# Side-chain changes in a nanobody against an OmpR family regulator

The target is a DNA-binding response regulator of the OmpR family from Pseudomonadota, possibly a single domain of it.

Target sequence: MSASVLIADDDPNISRALGFLMRQEGYDVRIVADGEQALAAVSSDPPDVILLDVMMPKGNGYDVCRALRANGSYGNIRIIMLTAKGGEADQRVGMELGANAYITKPFAIIDVVSCVQSVLSTRMPE

Starting nanobody, numbered sequentially along the chain: QLQLQESGPGLVKPSETLSLTCTVSGGSVKSWDYLWGWIRQPPGKGLEWIGDIVFGVIANYNPSLENRVTISVDTSKNQFSLKLSSVTAADTAVYYCARREIGFNGRVGSEVRGQGTLVTVSS

Computed backbone of the complex, before any changes:
Amino acid sequence: MSASVLIADDDPNISRALGFLMRQEGYDVRIVADGEQALAAVSSDPPDVILLDVMMPKGNGYDVCRALRANGSYGNIRIIMLTAKGGEADQRVGMELGANAYITKPFAIIDVVSCVQSVLSTRMPE
Amino acid sequence: QLQLQESGPGLVKPSETLSLTCTVSGGSVKSWDYLWGWIRQPPGKGLEWIGDIVFGVIANYNPSLENRVTISVDTSKNQFSLKLSSVTAADTAVYYCARREIGFNGRVGSEVRGQGTLVTVSS
Repeated sequence: MSASVLIADDDPNISRALGFLMRQEGYDVRIVADGEQALAAVSSDPPDVILLDVMMPKGNGYDVCRALRANGSYGNIRIIMLTAKGGEADQRVGMELGANAYITKPFAIIDVVSCVQSVLSTRMPE
Repeated sequence: QLQLQESGPGLVKPSETLSLTCTVSGGSVKSWDYLWGWIRQPPGKGLEWIGDIVFGVIANYNPSLENRVTISVDTSKNQFSLKLSSVTAADTAVYYCARREIGFNGRVGSEVRGQGTLVTVSS
């Protein structure tokens, strides 16, 4: 069974590019464009990892991360935050909310692939 | 001011479904900051958490009840509901609806609780 990736990003160019990349790596992929859709997709079929854009309508990435970490049934989903800003304050907030990793836009293809492989292979206590 | 009001039948027959509604005023049930849930207190016993729901979508249930419990939200009426199926006398309790604040990394904060409603399961 291949691992599943949920991509939550409101920029269609980014979500299509990530979708293509993750499918090339052999993952099952779903794409959503806002925070409300992200929660609905998780409720329908929990993914193994979510690539979660910080700046989205109808619930930003921090809102979604908080909601997933408040629910014990979904606490094991790996969360990779995507952001246009790479400042220390933004990274600290994401990690304090319980994200597993943080990627700054624009990103290199190798960094996204490596990050997904890393969080899926890690047996971290959450 | 936030207010929570439980409503529903006070008497339910064994094997049927207990159904309660919480009407929320002074706040929205579709909120990224709060869990909306149900707790109960059987006669002579402590409080038991039943479950809660975030944003009307993501529910979390007490494992001992999860096969029988559904919590749902009606955003148009600003209400959330409890259904507990296949009830027995052991399900007789005072039922409370509650709002709890979501904090950091899965922690929850302060709670606002309704007045409670007694539901008796009896033939």

All structures and outcomes here are a structural model's predictions, plausible but untested by experiment.

## G103R and F104R

What happens when the binder's CDR3 takes two arginines, G103R and F104R?

Result: The mutant ranks worse than the start. Gly103 only grazes target Arg66, and Phe104 rests against target Glu96. With the arginines, the binder cannot be placed reliably. Repulsion from target Arg66 is possible, but neither change is tested alone.

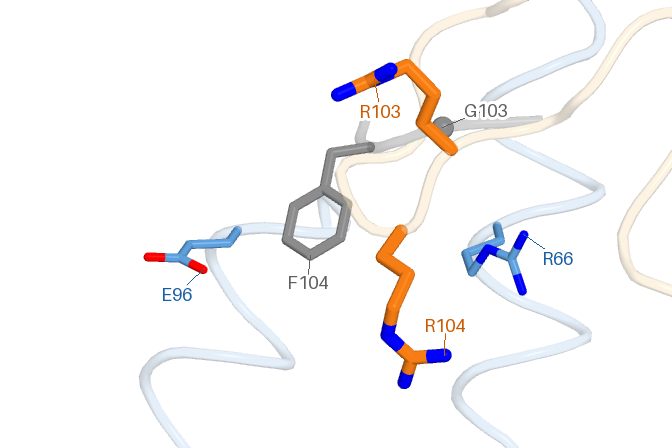
G103R and F104R overlaid on the earlier pose near target Arg66 and Glu96, with old side chains gray, new ones orange and target residues blue. Only one of the repeated predictions is pictured each time, with dashes for its possible hydrogen bonds; a bond that most other predictions lack is treated as absent in the text.

## V57A and N60Y

How does CDR2 respond to V57A with N60Y?

Result: This pair scores below the start. Val57 originally leans on target Leu39, and Asn60 on target Asn71. The mutant's position is uncertain; alanine may cover too little of the leucine, or tyrosine may crowd the target loop.

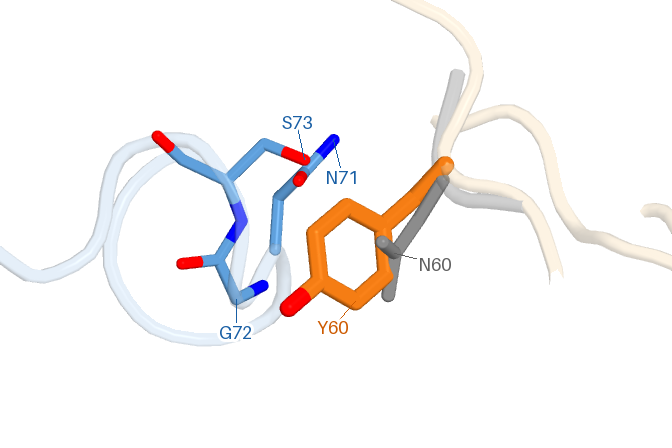
N60Y overlaid on the earlier pose, beside target Asn71, Gly72 and Ser73.

## F104Y

What does adding a hydroxyl through F104Y do?

Result: It is predicted to bind worse than the start. Phe104 lies against target Glu96, whereas tyrosine yields no dependable pose. The longer, more polar ring may fit poorly, though the contacts do not show why.

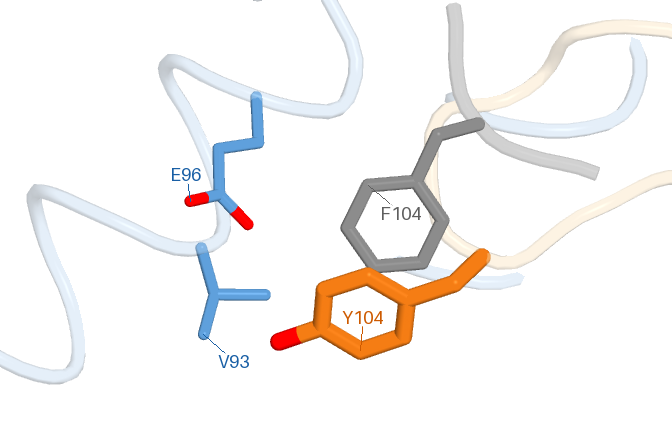
F104Y with target Val93 and Glu96.

## D33E and I58F

How do two larger side chains, D33E in CDR1 and I58F in CDR2, fare?

Result: Together they rank worse than the start. Asp33 forms a salt bridge with target Arg66, and Ile58 touches target Leu39, Asn71 and Tyr74. No clear binding arrangement emerges for the mutant. Glutamate keeps the charge and phenylalanine stays hydrophobic, so size or shape may be responsible.

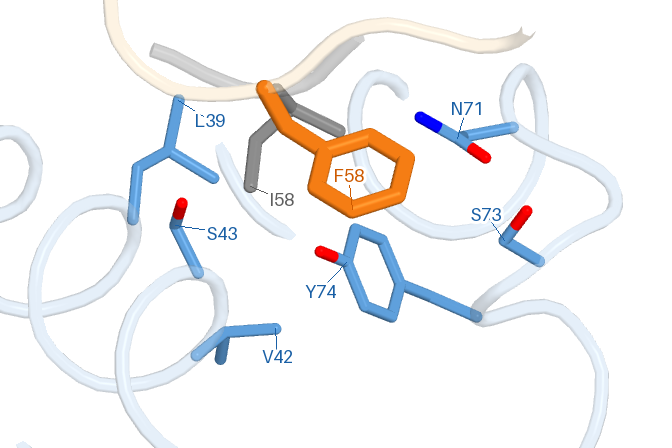
I58F overlaid on the earlier pose, near target Leu39, Asn71 and Tyr74.

## F55I

What follows when F55I trades a CDR2 ring for a branched chain?

Result: The mutant scores below the start. Phe55 lies across Glu36 and Leu39 on a target helix, while the isoleucine version has no reliable placement. Branching next to the backbone may be awkward here.

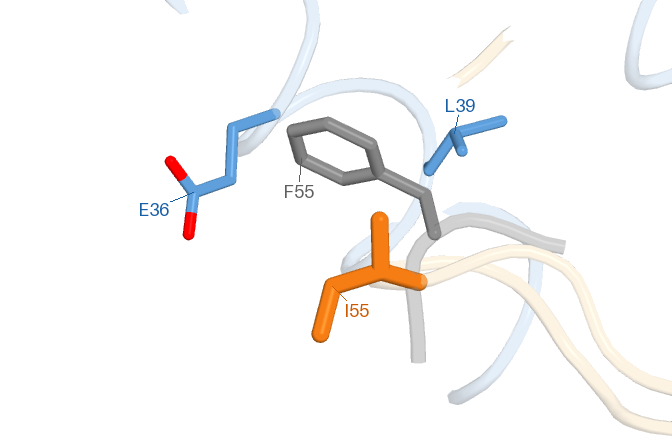
F55I overlaid on the earlier pose, with target Glu36 and Leu39.

## I58L

Does moving a methyl branch, through I58L, matter?

Result: This mutant ranks far better and becomes the best design so far. Leu58 keeps target Leu39 and Tyr74 as neighbours but exchanges target Asn71 for Val42 and Ser43. Branching farther from the backbone probably fits this largely hydrophobic patch more closely.

Nearby, Val57 reaches target Ala40, and Asn60 gains hydrogen bonds to target Asn71 and Ser73. Phe55 leaves target Leu39, and Ala59 loses its backbone hydrogen bond to target Asn71. I58L is carried forward.

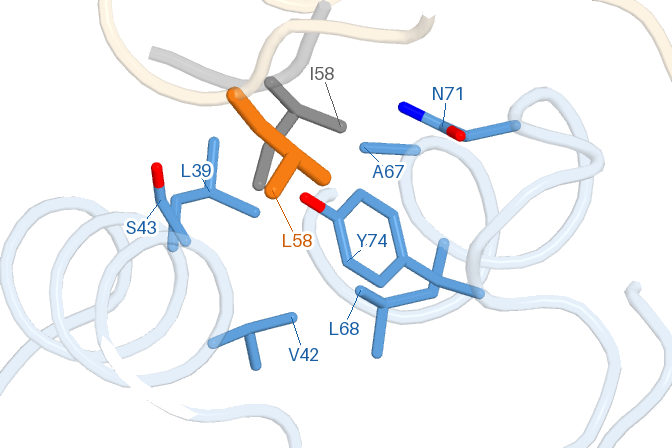
I58L among target Leu39, Val42, Ser43, Asn71 and Tyr74.

## W32L and G103L

What do leucines in CDR1 and CDR3, W32L and G103L, bring?

Result: Predicted binding is far worse than for the best design so far. Trp32 spans target Gly35, Leu39, Lys58, Gly59, Asp63, Val64 and Ala67, while Gly103 brushes target Arg66. The mutant lacks a trustworthy pose. Leucine probably cannot cover the same surface as tryptophan, although replacing the flexible glycine may also contribute.

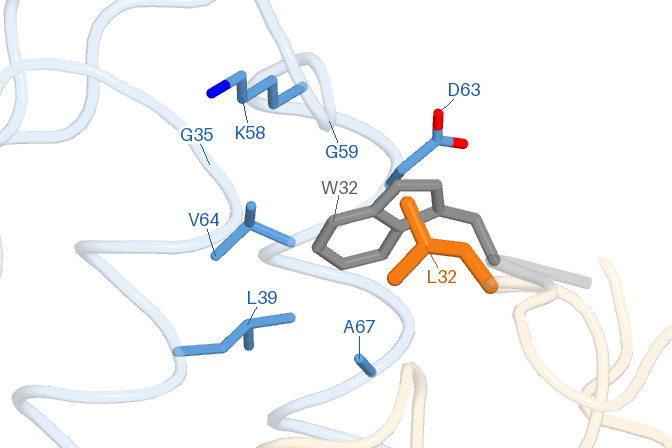
W32L with target Gly35, Leu39, Gly59, Asp63 and Val64.

## W32F and V57I

How does the conservative pair W32F and V57I compare?

Result: It ranks worse than the best design so far. Phe32 retains target Leu39, Gly59 and Asp63 and has a backbone hydrogen bond to target Arg66, but loses target Gly35, Lys58, Val64 and Ala67. Ile57 adds target Glu36, while Leu58 loses target Leu39. The smaller ring's reduced coverage seems the likelier cause.

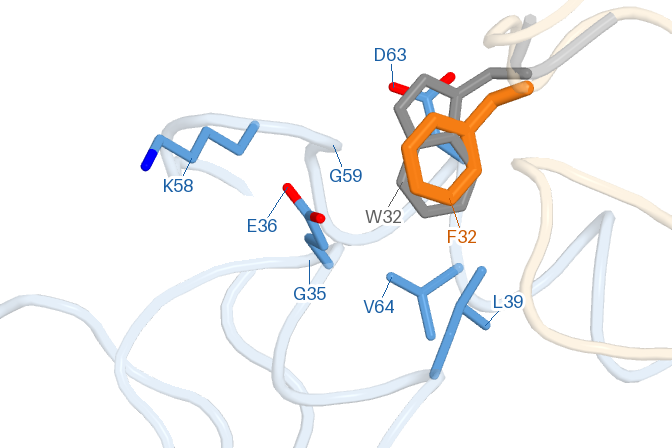
W32F with target Gly35, Leu39, Lys58, Gly59, Asp63 and Val64.

## F55K

What happens when F55K places a positive charge near target Glu36?

Result: The mutant scores about level with the best design so far, and the change is not kept. Where Phe55 simply touches target Glu36, Lys55 forms a salt bridge with it and also meets target Leu39. Backbone hydrogen bonds appear from Val57 to target Ser43 and from Ala59 to target Asn71. However, binder Lys30 loses its own bridge to that glutamate, and Asn60 its hydrogen bond to target Asn71, so gains and losses may cancel.

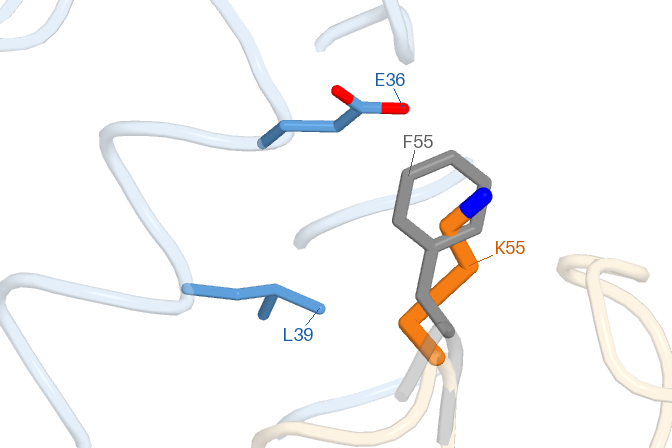
F55K beside target Glu36 and Leu39.

## N60M

How does a nonpolar chain, introduced by N60M, fare beside the target loop?

Result: It ranks far worse than the best design so far. Asn60 hydrogen-bonds to target Asn71 and Ser73; with methionine, the binder's placement is uncertain. Methionine cannot replace those bonds, suggesting that this loop needs a polar partner.

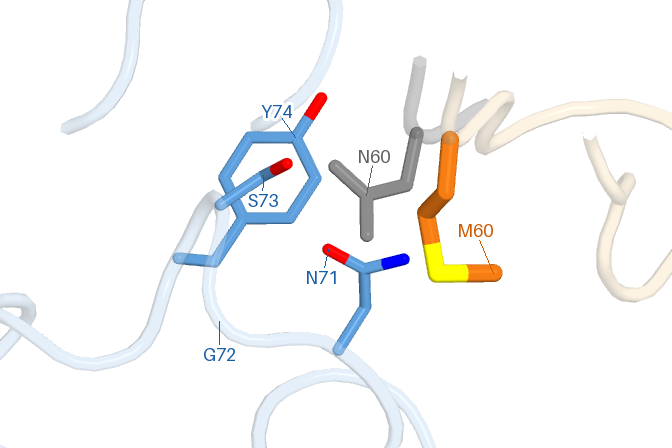
N60M with target Asn71, Gly72, Ser73 and Tyr74.

## L58Y and Y61L

What comes of swapping two CDR2 residues through L58Y and Y61L?

Result: The swap scores far below the best design so far and gives no dependable pose. Leu58 nestles among target Leu39, Val42, Ser43 and Tyr74, whereas binder Tyr61 has no consistent target contact. Tyrosine may be too bulky at 58, though Y61L could disturb the nanobody itself.

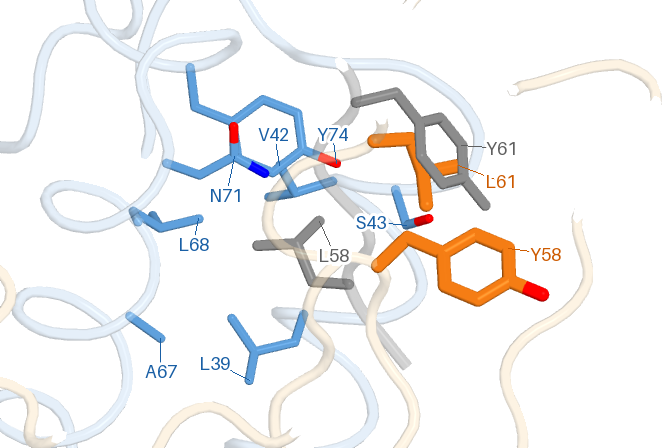
L58Y and Y61L, with target Leu39, Val42, Ser43 and Tyr74.

## L58N and F104L

What is the effect of combining L58N with F104L?

Result: The mutant is predicted to bind far worse than the best design so far. Asparagine puts a polar amide in place of hydrophobic Leu58, and F104L removes the ring resting on target Glu96 and Leu97. Either could matter, and the new contacts cannot be assigned reliably.

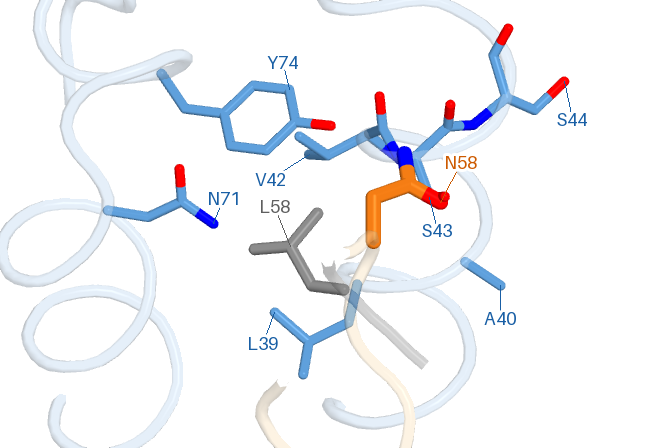
L58N overlaid on the earlier pose, near target Leu39, Val42, Ser43 and Tyr74.

## N60K and V108W

How do N60K in CDR2 and V108W in CDR3 perform together?

Result: They rank far worse than the best design so far, with no settled pose. Lysine may be too long to reproduce the bonds from Asn60 to target Asn71 and Ser73. Val108 only skims target Ala70, but a tryptophan there could add crowding.

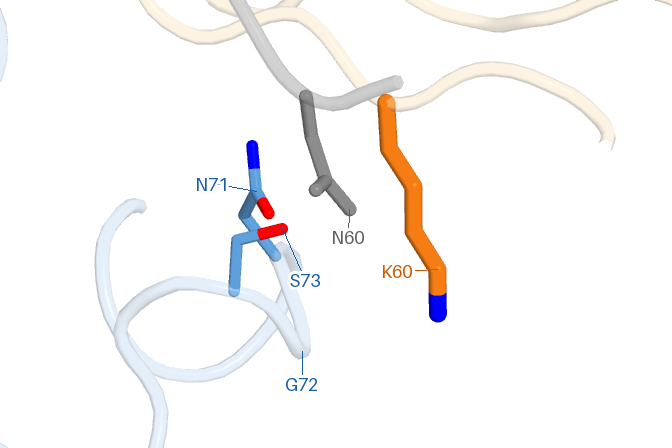
N60K beside target Asn71, Gly72 and Ser73.

## L58S

What does a small polar residue do when L58S is made alone?

Result: This mutant scores far below the best design so far. It cannot be positioned with confidence, probably because serine leaves unfilled the space that Leu58 occupies between target Leu39, Val42, Ser43 and Tyr74.

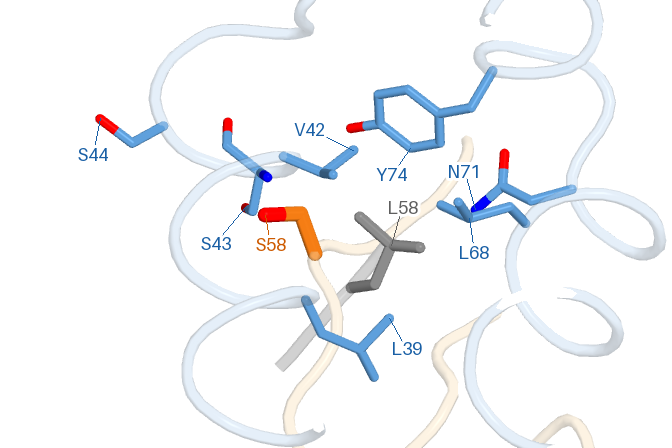
L58S overlaid on the earlier pose, among target Leu39, Val42, Ser43 and Tyr74.

## V57L and L58V

Does it matter if two hydrophobic neighbours trade places, through V57L and L58V?

Result: The exchange ranks far worse than the best design so far. Leu57 keeps target Leu39 and Ala40 and adds a backbone hydrogen bond to target Ser43, while Phe55 regains target Leu39. Val58, however, gives up target Val42 and Ser43 and reverts to the contacts of the original isoleucine. Asn60 also loses its hydrogen bond to target Asn71. This suggests that leucine's reach at 58 matters beyond hydrophobicity alone.

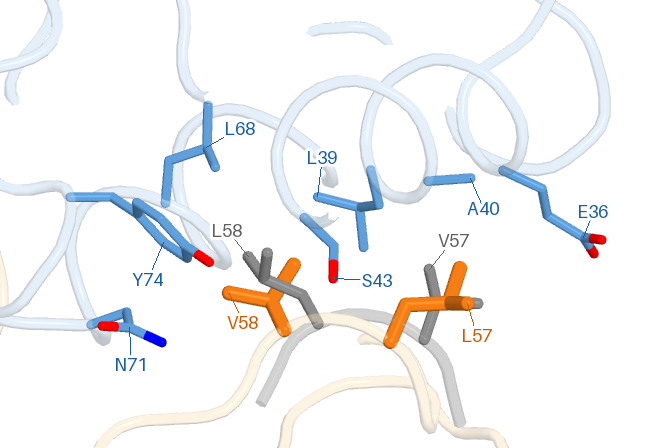
V57L and L58V with target Leu39, Ala40, Ser43, Asn71 and Tyr74.

## N60D and F104M

What happens with an acid in CDR2 and a flexible chain in CDR3, N60D and F104M?

Result: The mutant scores above the best design so far and replaces it, so both changes are carried forward. Asp60 still touches target Asn71 and hydrogen-bonds to target Ser73, but its other bond moves from target Asn71 to the backbone of Gly72. A short carboxylate is well suited to accepting bonds from backbone amides and hydroxyls.

Met104 only grazes target Val93 and Leu97, where Phe104 rested on target Glu96 and Leu97. The contacts hint at a benefit from aspartate, but the two effects cannot be separated.

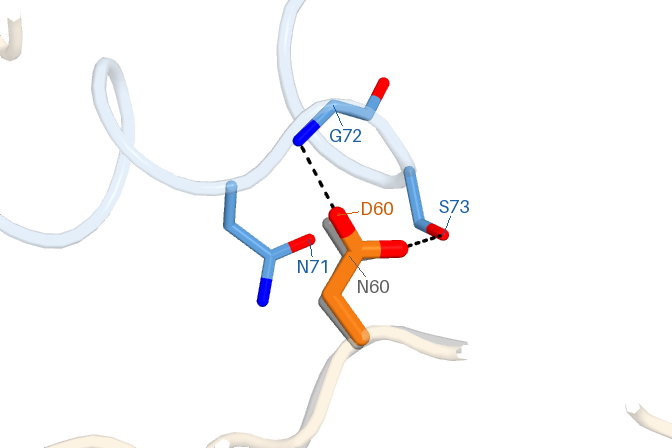
N60D with target Asn71, Gly72 and Ser73.

## F55Q and V57I

How do F55Q and V57I fare along the target helix?

Result: This pair ranks better, and both changes join the best design so far. Gln55 lies against target Leu39, whereas Phe55 touched target Glu36. Ile57 now covers that glutamate while keeping target Leu39 and Ala40, although Trp32 loses a backbone hydrogen bond to target Arg66. The new side chains may share the helix surface more effectively, but neither is tested alone.

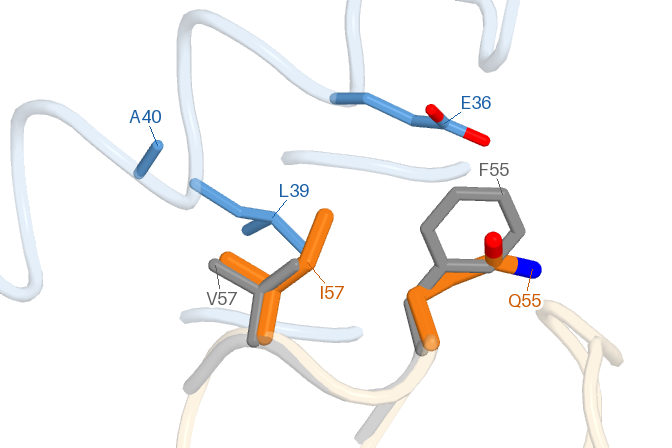
F55Q and V57I against target Glu36, Leu39 and Ala40.

## D60R and N105Q

What follows from reversing a charge with D60R while lengthening a CDR3 amide with N105Q?

Result: The mutant is predicted to bind worse than the best design so far. Arg60 stays against target Asn71 and bonds to the backbone of target Ala70, but lacks the aspartate's bonds to target Gly72 and Ser73. Asn105 only skims target Arg69, Glu96, Leu97 and Gly98, whereas Gln105 rests on target Glu96 and hydrogen-bonds to its backbone. The lost loop bonds plausibly outweigh these gains.

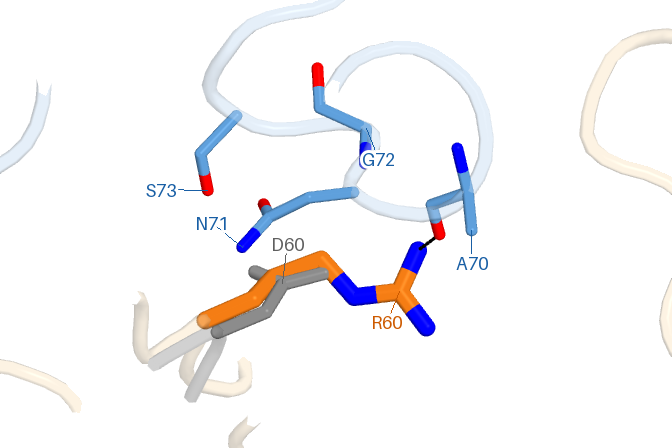
D60R with target Ala70, Asn71, Gly72 and Ser73.

## The design with F55Q, V57I, I58L, N60D and F104M

The best design overall carries these five changes. It ranks far better than the start, and its interface is predicted with confidence.

Final sequence: QLQLQESGPGLVKPSETLSLTCTVSGGSVKSWDYLWGWIRQPPGKGLEWIGDIVQGILADYNPSLENRVTISVDTSKNQFSLKLSSVTAADTAVYYCARREIGMNGRVGSEVRGQGTLVTVSS

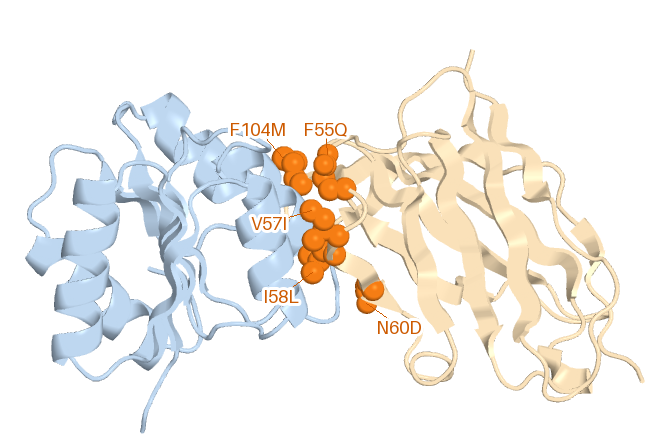
The whole final complex, with the target pale blue, the binder pale orange and side chains that differ from the start as orange spheres.

## What this target wants from a binder

In CDR1, the predictions favor a broad aromatic side chain, Trp32, lying across the target helices that carry Leu39 and Val64. On either side, Lys30 and Asp33 form salt bridges with target Glu36 and Arg66, respectively.

In CDR2, the clearest preference is for leucine at 58, against target Leu39, Ser43 and Tyr74. Position 60 favors a short hydrogen-bond acceptor, aspartate or asparagine, facing the target loop from Asn71 to Ser73. Gln55 and Ile57 are favored as a pair around target Leu39.

In CDR3, Ile102 makes a backbone hydrogen bond to target Arg66 and touches target Ala70. Met104 rests on target Glu96 in the final model, though its own contribution is unresolved.

Single changes argue against isoleucine at 55, serine at 58, methionine at 60 and tyrosine at 104. Paired changes suggest, less firmly, avoiding smaller residues at 32, aromatic rings or valine at 58, and long, positively charged side chains at 60.